Designing an antibody Fv against a DUF5659 domain-containing protein

The target, a DUF5659 domain-containing protein: MSDHREFYMEREKIDYLLEQGYVIKAVTENLSGAFLEFSYTGSNPEQPEVERLHILHPDSRKYFSTILFQQQKKQEIK

The starting Fv, numbered sequentially along each chain: VH: QVQLVQSGAEVKKPGASVKVSCKAFGYGSDRGKTHWVRQAPGQGLEWVGWIRPSDGETNYAQKFQGRVTMTRDTSISTAYMELSRLRSDDTAVYYCARDHHELGVMFIWGQGTMVTVSS VL: DIQMTQSPSSVSASVGDRVTIACRASESIESDLNWYQQRPGKAPQLLIYAAILPRSGVPSRFSGSGSGTDFTLTINSLQPEDFATYYCQQDYSDRRTFGGGTKLEIK

The two are predicted to dock like this:
Amino acid sequence: MSDHREFYMEREKIDYLLEQGYVIKAVTENLSGAFLEFSYTGSNPEQPEVERLHILHPDSRKYFSTILFQQQKKQEIK
Amino acid sequence: QVQLVQSGAEVKKPGASVKVSCKAFGYGSDRGKTHWVRQAPGQGLEWVGWIRPSDGETNYAQKFQGRVTMTRDTSISTAYMELSRLRSDDTAVYYCARDHHELGVMFIWGQGTMVTVSS
Amino acid sequence: DIQMTQSPSSVSASVGDRVTIACRASESIESDLNWYQQRPGKAPQLLIYAAILPRSGVPSRFSGSGSGTDFTLTINSLQPEDFATYYCQQDYSDRRTFGGGTKLEIK
């Protein structure tokens, strides 16, 4: 798989979950990559409460790290 | 896929009211806000306000305070915007858009509803 | 409310050109700045959020930069399909505001 295509596919998976109302709750990183845990924030009982993604591409890691920072910042009292 | 589908075009006389609907399909969360944004012919985008479907909280642009009412019916995943005391300069396409609860960004948009106000 | 000033209001450029569009906020909005593309007759579509994050499906020739009050959208190697109007918009405040728009015309 081209490096370029891997990033595009991983970003698409992240954005899909965000659009469904998931938020990033936890990240575990090791030599096998980054493991993202998403939590569902809505009331639809057919949606899984937790989704997990395994992220390998460095640009994808930059992408979700920035999202996580933005999530935390937006939740602070302003 | 997540999709927002809006009600059809409306033609109104000055002084009347219009109520536009926005139904969400495939969207799994009611915690994001539904925004309304309008665009007069040949003009830019103008934010009208938002409603949060989970609790009905609203926030309106100052320009529309007192003339706009946003409501929702969670049982059919539908948000509404009602604009009263219409004037000719309310002629515009009215869009709905959903944001992400924690990021706040409007990433899903409806197709728009043309509202024409003419005598 | 936070005023968003966008410049230029229109720009003509050739395929392959590099185009920059500026957006200024009347007070600091940190990185809470979004860019939208609107093609004629279509609803706006999100391109960039949080000032720098390209949404999935957005080509790599689009990039956002800036923080605080001054922001830029850059399109490298302009393509014919990039003919559209571009809007910045802040979501720092509960009351969102848009810039006035920049119409990009391809020579």

All structures and binding outcomes here were computed, and none was measured by experiment.

Trial 1 made heavy-chain S29Y and light-chain A50D and D91Q in the starting design, which served as the first reference. Heavy-chain S29, in CDR-H1, touched target G21 and hydrogen-bonded to T41. Light-chain A50 lay against target Q70, while light-chain D91 held target K74 by a salt bridge and a backbone hydrogen bond. The set was predicted to underperform the reference by far, and no reliable complex emerged. Crowding by tyrosine or loss of the salt bridge might have been responsible.

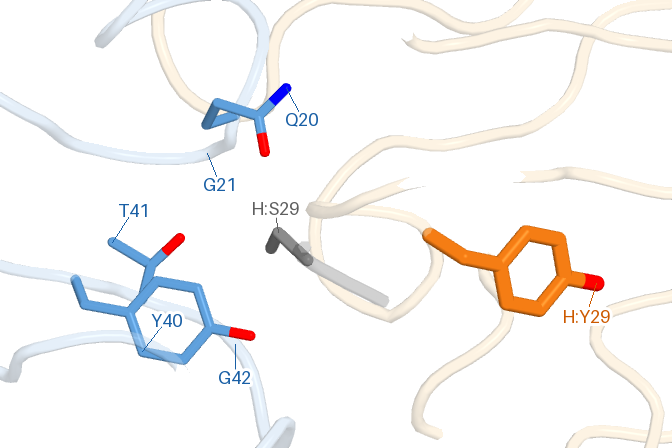
Heavy-chain S29Y laid onto the reference pose, with the old side chain gray, the new one orange, and target residues including G21 and T41 blue. Only one of the repeated predictions is pictured each time, with dashes for its possible hydrogen bonds; the text goes by what most predictions agree on, which may be fewer bonds.

Trial 2 combined heavy-chain G28M and S29H with light-chain D32K. The glycine grazed target Q20, Y40 and G42, beside the serine's contacts with G21 and T41. The CDR-L1 aspartate hydrogen-bonded to target Q70 and paired with K73 and K74. Predicted binding dropped sharply, leaving no trustworthy pose. A lysine facing target lysines would probably be repelled, although the added bulk in CDR-H1 could also have mattered.

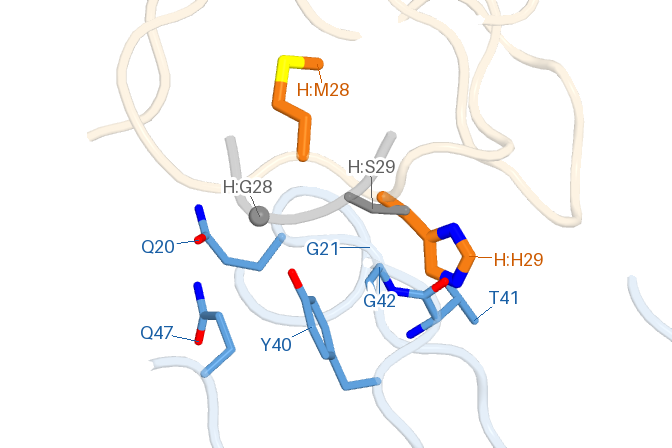
Heavy-chain G28M and S29H laid onto the reference pose near target Q20, G21, Y40 and T41.

Trial 3 paired heavy-chain H100M with light-chain S56Y. The CDR-H3 histidine rested on target L18 and hydrogen-bonded to the backbone of Y22. The CDR-L2 serine sat against target R11, E12 and D15, with its backbone bonded to D15. With these swaps, the Fv ended up a much weaker predicted binder. It could not be placed with confidence, possibly because tyrosine was too large for a site so close to the helix.

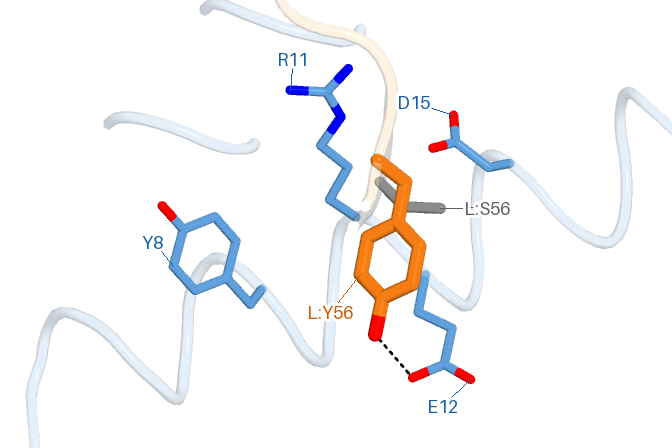
Light-chain S56Y beside target Y8, R11, E12 and D15.

Trial 4 made heavy-chain H100L alone, replacing the same histidine at target L18 and Y22. The mutation was a large predicted loss for binding, with no dependable pose. A leucine side chain cannot hydrogen-bond, so this version of the interface may have relied on the bond to target Y22.

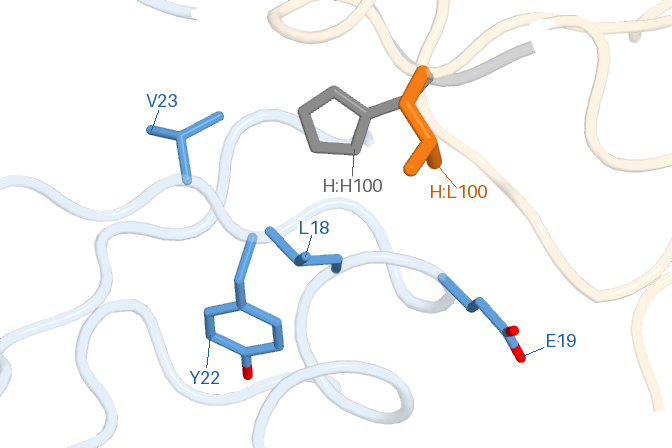
Heavy-chain H100L beside target L18, E19, Y22 and V23.

Trial 5 introduced heavy-chain G26R and L103E. The glycine only brushed target Q20, whereas the CDR-H3 leucine nestled among the target's helical residues L18, I67, Q70 and Q71. After these mutations, predicted affinity was far lower, and the binding mode was unresolved. Burying a carboxylate beside leucine and isoleucine is costly, which made L103E the likelier cause, though it was not tested alone.

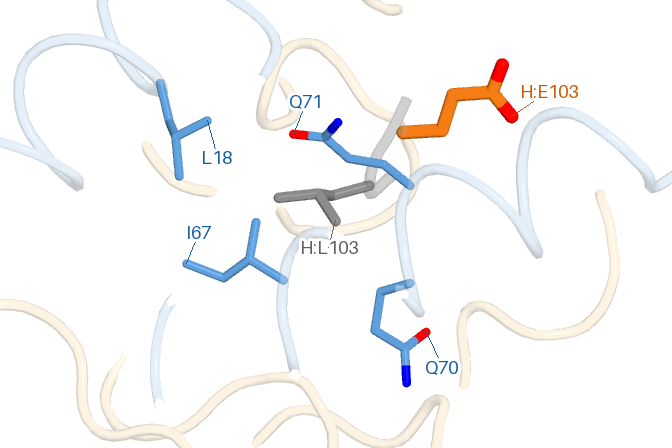
Heavy-chain L103E among target L18, I67, Q70 and Q71.

Trial 6 joined heavy-chain G26Q, near target Q20, with light-chain Y49V and P54K. The framework tyrosine packed against and hydrogen-bonded to target Y63, and the CDR-L2 proline's backbone bonded to target R11. In the prediction, the set underperformed the reference. Neither glutamine nor valine held a steady contact, lysine merely grazed target R11 and Y63, and heavy-chain I108 left target E19. Valine was probably too short to replace the aromatic ring, which may explain part of the decline.

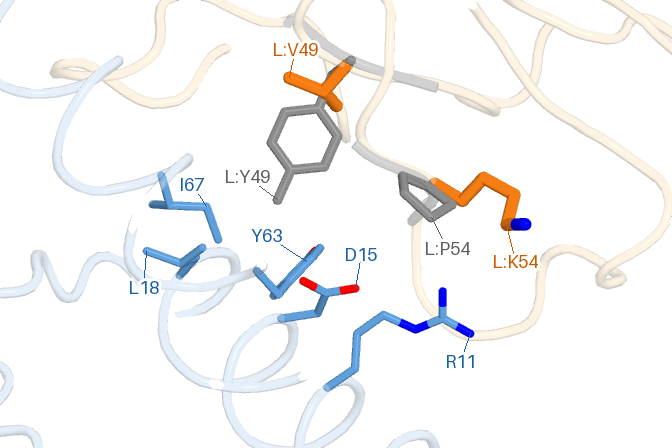
Light-chain Y49V and P54K near target R11, D15 and Y63.

Trial 7 made heavy-chain D30T and R31K with light-chain E30D. In CDR-H1, the aspartate hydrogen-bonded to target S43, and the arginine lay along target T41 and bonded to its backbone. The light-chain glutamate formed a salt bridge with target K73. Computed binding fell steeply, and no credible complex remained to explain why. Even fairly conservative mutations alter reach, which these polar contacts may not have tolerated.

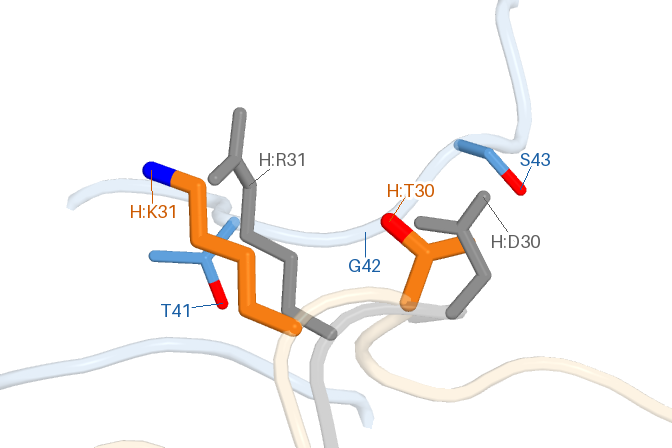
Heavy-chain D30T and R31K beside target T41, G42 and S43.

Trial 8 combined heavy-chain R31K, H101V and E102M. The arginine engaged target T41, the histidine had no steady partner, and the glutamate touched target V23 and Q75 while hydrogen-bonding to Q71 and Q75. The swaps produced a stronger predicted binder, which became the reference. Lysine kept the bond to the target T41 backbone, valine reached target T41 and I77, and methionine lay on target V23 and Q71, although heavy-chain S29 lost its contact with target G21. Nonpolar packing by CDR-H3 plausibly outweighed the lost hydrogen bonds, but no single mutation could be credited.

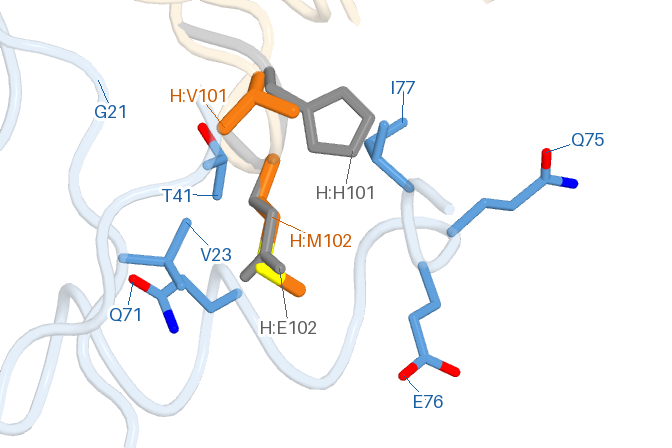
Heavy-chain H101V and E102M near target V23, T41, Q71, Q75 and I77.

Trial 9 added light-chain S31T and P54V. The CDR-L1 serine skimmed target Q70 and K73, and the proline bonded through its backbone to target R11. The pair was a predicted gain for binding and was carried forward. Threonine hydrogen-bonded to target Q70 and K73, and valine preserved the backbone bond. Heavy-chain M102 also reached target Q75, and light-chain S56 added a hydrogen bond to target D15. The β-branched residues may have settled their loops into a closer fit.

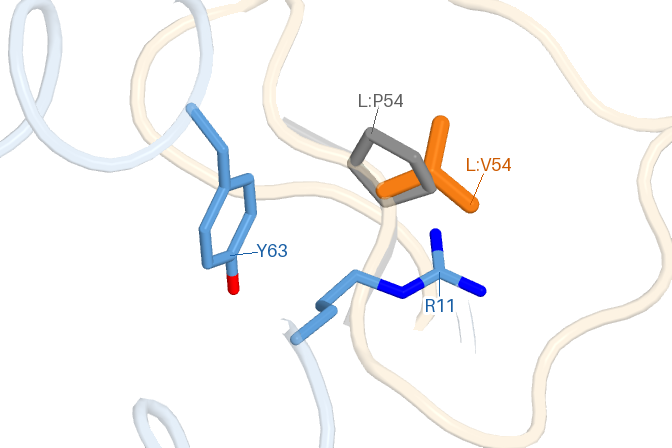
Light-chain P54V beside target R11 and Y63.

Trial 10 returned to heavy-chain H100L in the updated reference, where the histidine still touched target L18 and bonded to the Y22 backbone. After the mutation, predicted affinity was higher, and this design became the reference. Leucine packed against target L18 and E19. Heavy-chain S29, K31 and V101 gained contacts with target G21, T41 and V23, respectively, while a few others lapsed, including the bond from light-chain T31 to target K73. The same mutation had fared very badly in trial 4, so its effect depended on the background. Perhaps its newly nonpolar neighbors let CDR-H3 seat without the histidine's hydrogen bond.

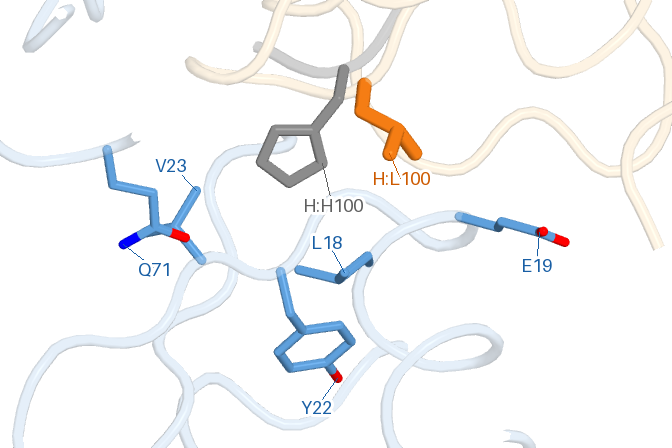
Heavy-chain H100L near target L18, E19, Y22, V23 and Q71.

Trial 11 made heavy-chain D99E, L100R and M102P, all in CDR-H3. The aspartate had no stable contact, the leucine covered target L18 and E19, and the methionine met target V23, Q71 and Q75. The modelled variant fell far short of the reference. Glutamate found no partner, arginine kept the leucine's partners, and proline lost target Q75. CDR-H1 also lost its contact with target G21 and hydrogen bonds to Y40 and the T41 backbone. Proline's rigidity or the added charge may have shifted both loops.

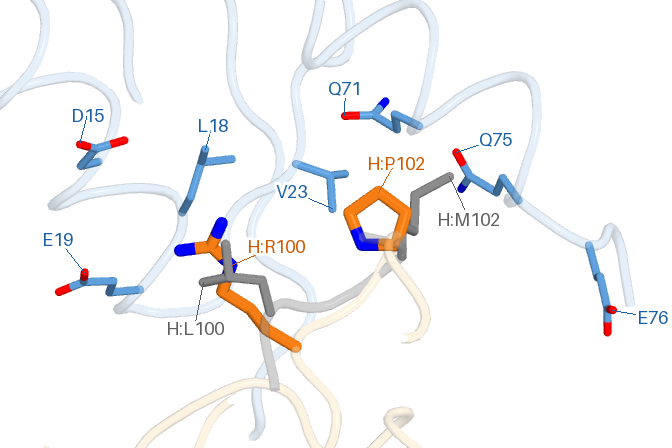
Heavy-chain L100R and M102P near target L18, E19, V23, Q71 and Q75.

Trial 12 paired heavy-chain L103N with light-chain L53F. The heavy-chain leucine sat among target L18, I67, Q70 and Q71, its backbone bonded to K74, while the CDR-L2 leucine covered target Y63, T66 and I67. Expected binding dropped greatly, and no convincing pose was found. A polar amide probably suited the first site poorly, and phenylalanine may have crowded the second.

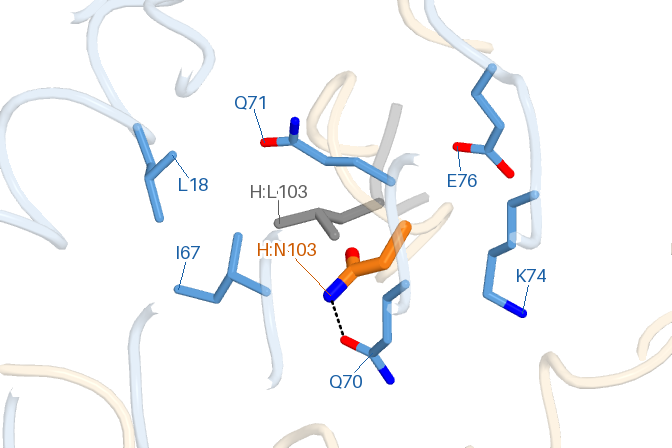
Heavy-chain L103N among target L18, I67, Q70, Q71 and K74.

Trial 13 combined heavy-chain F107K with light-chain D32L. The CDR-H3 phenylalanine leaned on target E19, and the aspartate hydrogen-bonded to target Q70 and formed a salt bridge with K73. With both swapped in, the Fv came out a far weaker predicted binder. Lysine formed salt bridges with target D15 and E19, while leucine gave up the aspartate's polar contacts and only packed against target K74. The new salt bridges apparently could not repay the loss of the aspartate, the aromatic ring, or both.

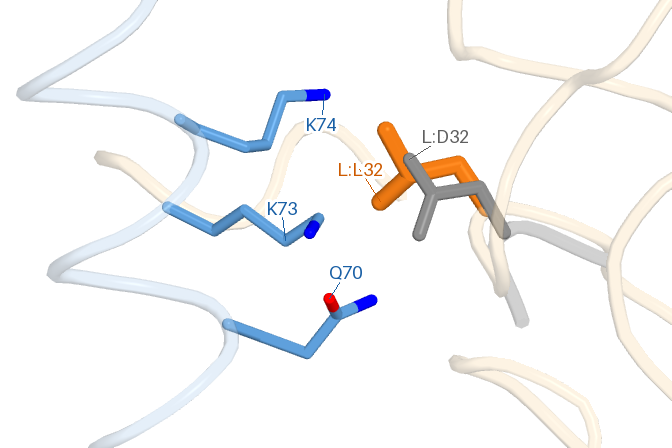
Light-chain D32L beside target Q70, K73 and K74.

Trial 14 tested heavy-chain L103F alone, at the leucine surrounded by target L18, I67, Q70 and Q71. It was a predicted loss for binding. Phenylalanine touched target I67, Q70 and K74 but lost L18, Q71 and the backbone bond to K74, and light-chain D32 lost its bond to target Q70. Hydrophobicity alone therefore seemed insufficient, and leucine's smaller, branched shape probably fitted better between the helices.

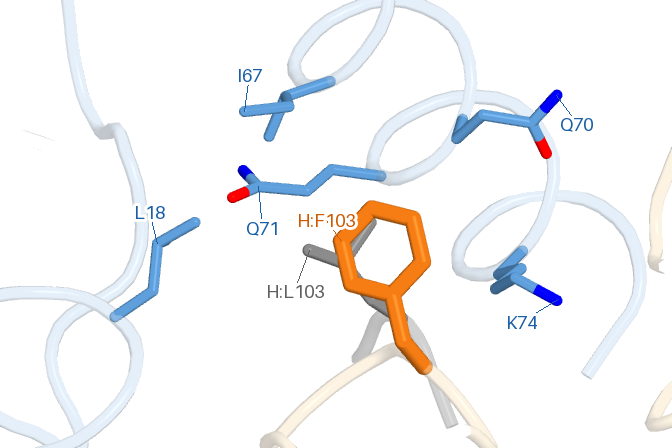
Heavy-chain L103F among target L18, I67, Q70, Q71 and K74.

Trial 15 made heavy-chain K31N and R52K with light-chain D91W. The lysine held target T41, the CDR-H2 arginine stood near the like charge of target K78, and the CDR-L3 aspartate paired with target K74. Afterward, computed affinity was lower. Asparagine touched target T41 and G42 without the hydrogen bond, the new lysine had no steady contact, and tryptophan lay on target Q70 and K74. Heavy-chain L103 lost target L18, I67 and its bond to K74, suggesting that the bulky indole displaced it as well as removing a salt bridge.

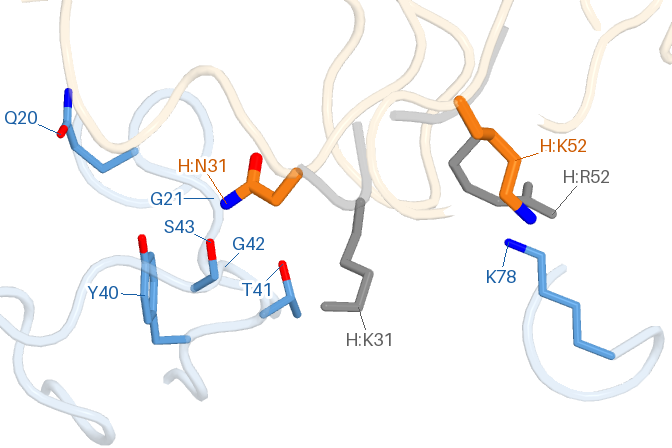
Heavy-chain K31N and R52K with target T41, G42 and K78.

Trial 16 made heavy-chain D30E, lengthening the aspartate that hydrogen-bonded to target S43. The variant roughly matched the reference in the prediction and was not kept. Glutamate bonded to both the side chain and backbone of target S43 and touched G42. These extra contacts brought no clear benefit, perhaps because a longer side chain costs more to immobilize.

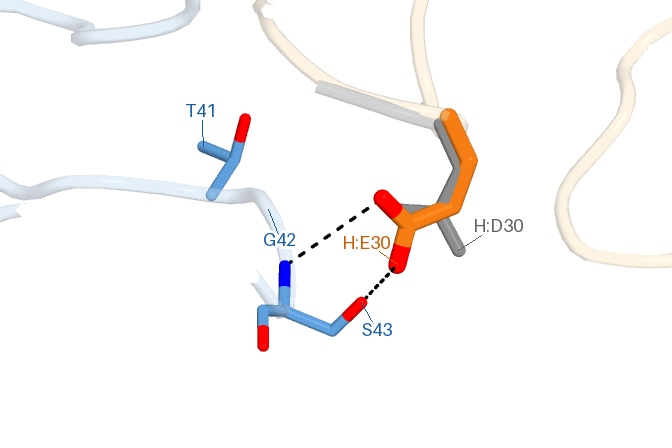
Heavy-chain D30E beside target T41, G42 and S43.

Trial 17 paired heavy-chain F107G with light-chain D32L, replacing the ring on target E19 and the carboxylate at target Q70 and K73. Predicted binding fell a long way, with no reliable pose. Its parallel with trial 13 cast suspicion on light-chain D32L, but both trials also removed heavy-chain F107, so the effects could not be separated.

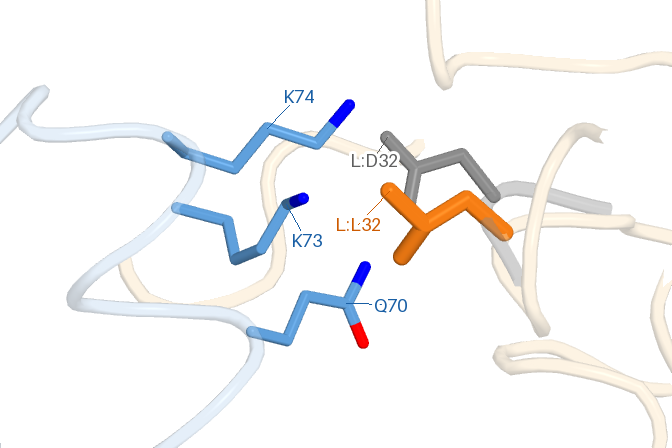
Light-chain D32L near target Q70, K73 and K74.

Trial 18 made light-chain R55Y, at the CDR-L2 arginine that formed a salt bridge with target E19. With tyrosine swapped in, the Fv was predicted to bind much like the reference, which stayed unchanged. Tyrosine packed against target D15 and E19 and hydrogen-bonded to E19, while heavy-chain Y27 picked up target Q20 and N44. These contacts probably compensated for the salt bridge.

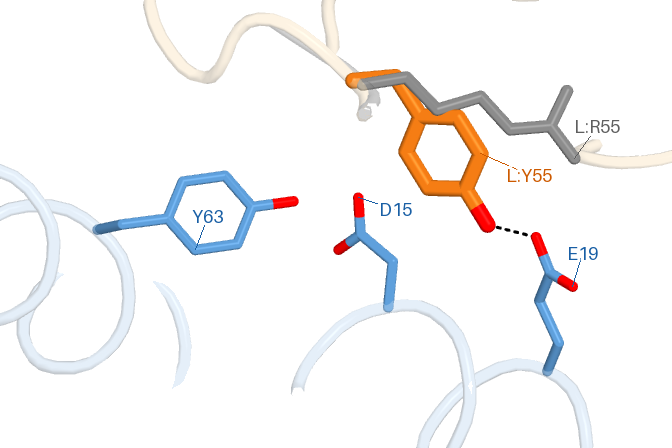
Light-chain R55Y beside target D15, E19 and Y63.

The best design overall was the one from trial 10: VH: QVQLVQSGAEVKKPGASVKVSCKAFGYGSDKGKTHWVRQAPGQGLEWVGWIRPSDGETNYAQKFQGRVTMTRDTSISTAYMELSRLRSDDTAVYYCARDLVMLGVMFIWGQGTMVTVSS VL: DIQMTQSPSSVSASVGDRVTIACRASESIETDLNWYQQRPGKAPQLLIYAAILVRSGVPSRFSGSGSGTDFTLTINSLQPEDFATYYCQQDYSDRRTFGGGTKLEIK

It carried heavy-chain R31K, H100L, H101V and E102M with light-chain S31T and P54V. Its interface was modelled with confidence, and its predicted binding was far better than that of the starting design.

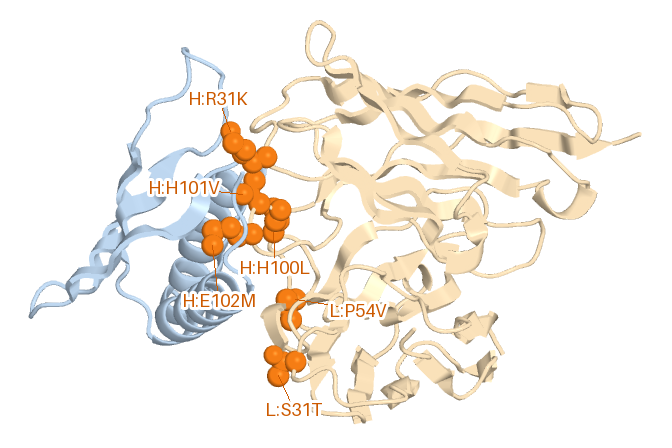
The final complex, with the target pale blue, the binder pale orange, and side chains that differ from the start as orange spheres.

Taken together, the predictions favored a nonpolar CDR-H3 against the target surface around L18, V23, I67 and Q71, with leucine, valine, methionine and leucine at heavy-chain positions 100 to 103. Leucine at 100 helped only once the other retained mutations were present, and every variant that replaced leucine at 103 did worse.

Around this core, they favored acidic light-chain residues at 30, 32 and 91 facing target K73 and K74, with light-chain T31 bonding to target Q70. Light-chain Y49 and L53 covered target Y63, the small light-chain S56 fitted against target R11 to D15, and heavy-chain F107 rested on target E19, which accepted either arginine or tyrosine from light-chain position 55. Polar heavy-chain residues at 29 to 31 held the target loop from T41 to S43, with either aspartate or glutamate serving at 30.

The predictions disfavored a charged, polar or aromatic residue at heavy-chain 103, loss of the acids facing the target lysines, and bulky replacements for small residues close to the surface. Most of these warnings came from combined mutations, so they were less certain for any one position than for the sets in which they were tested.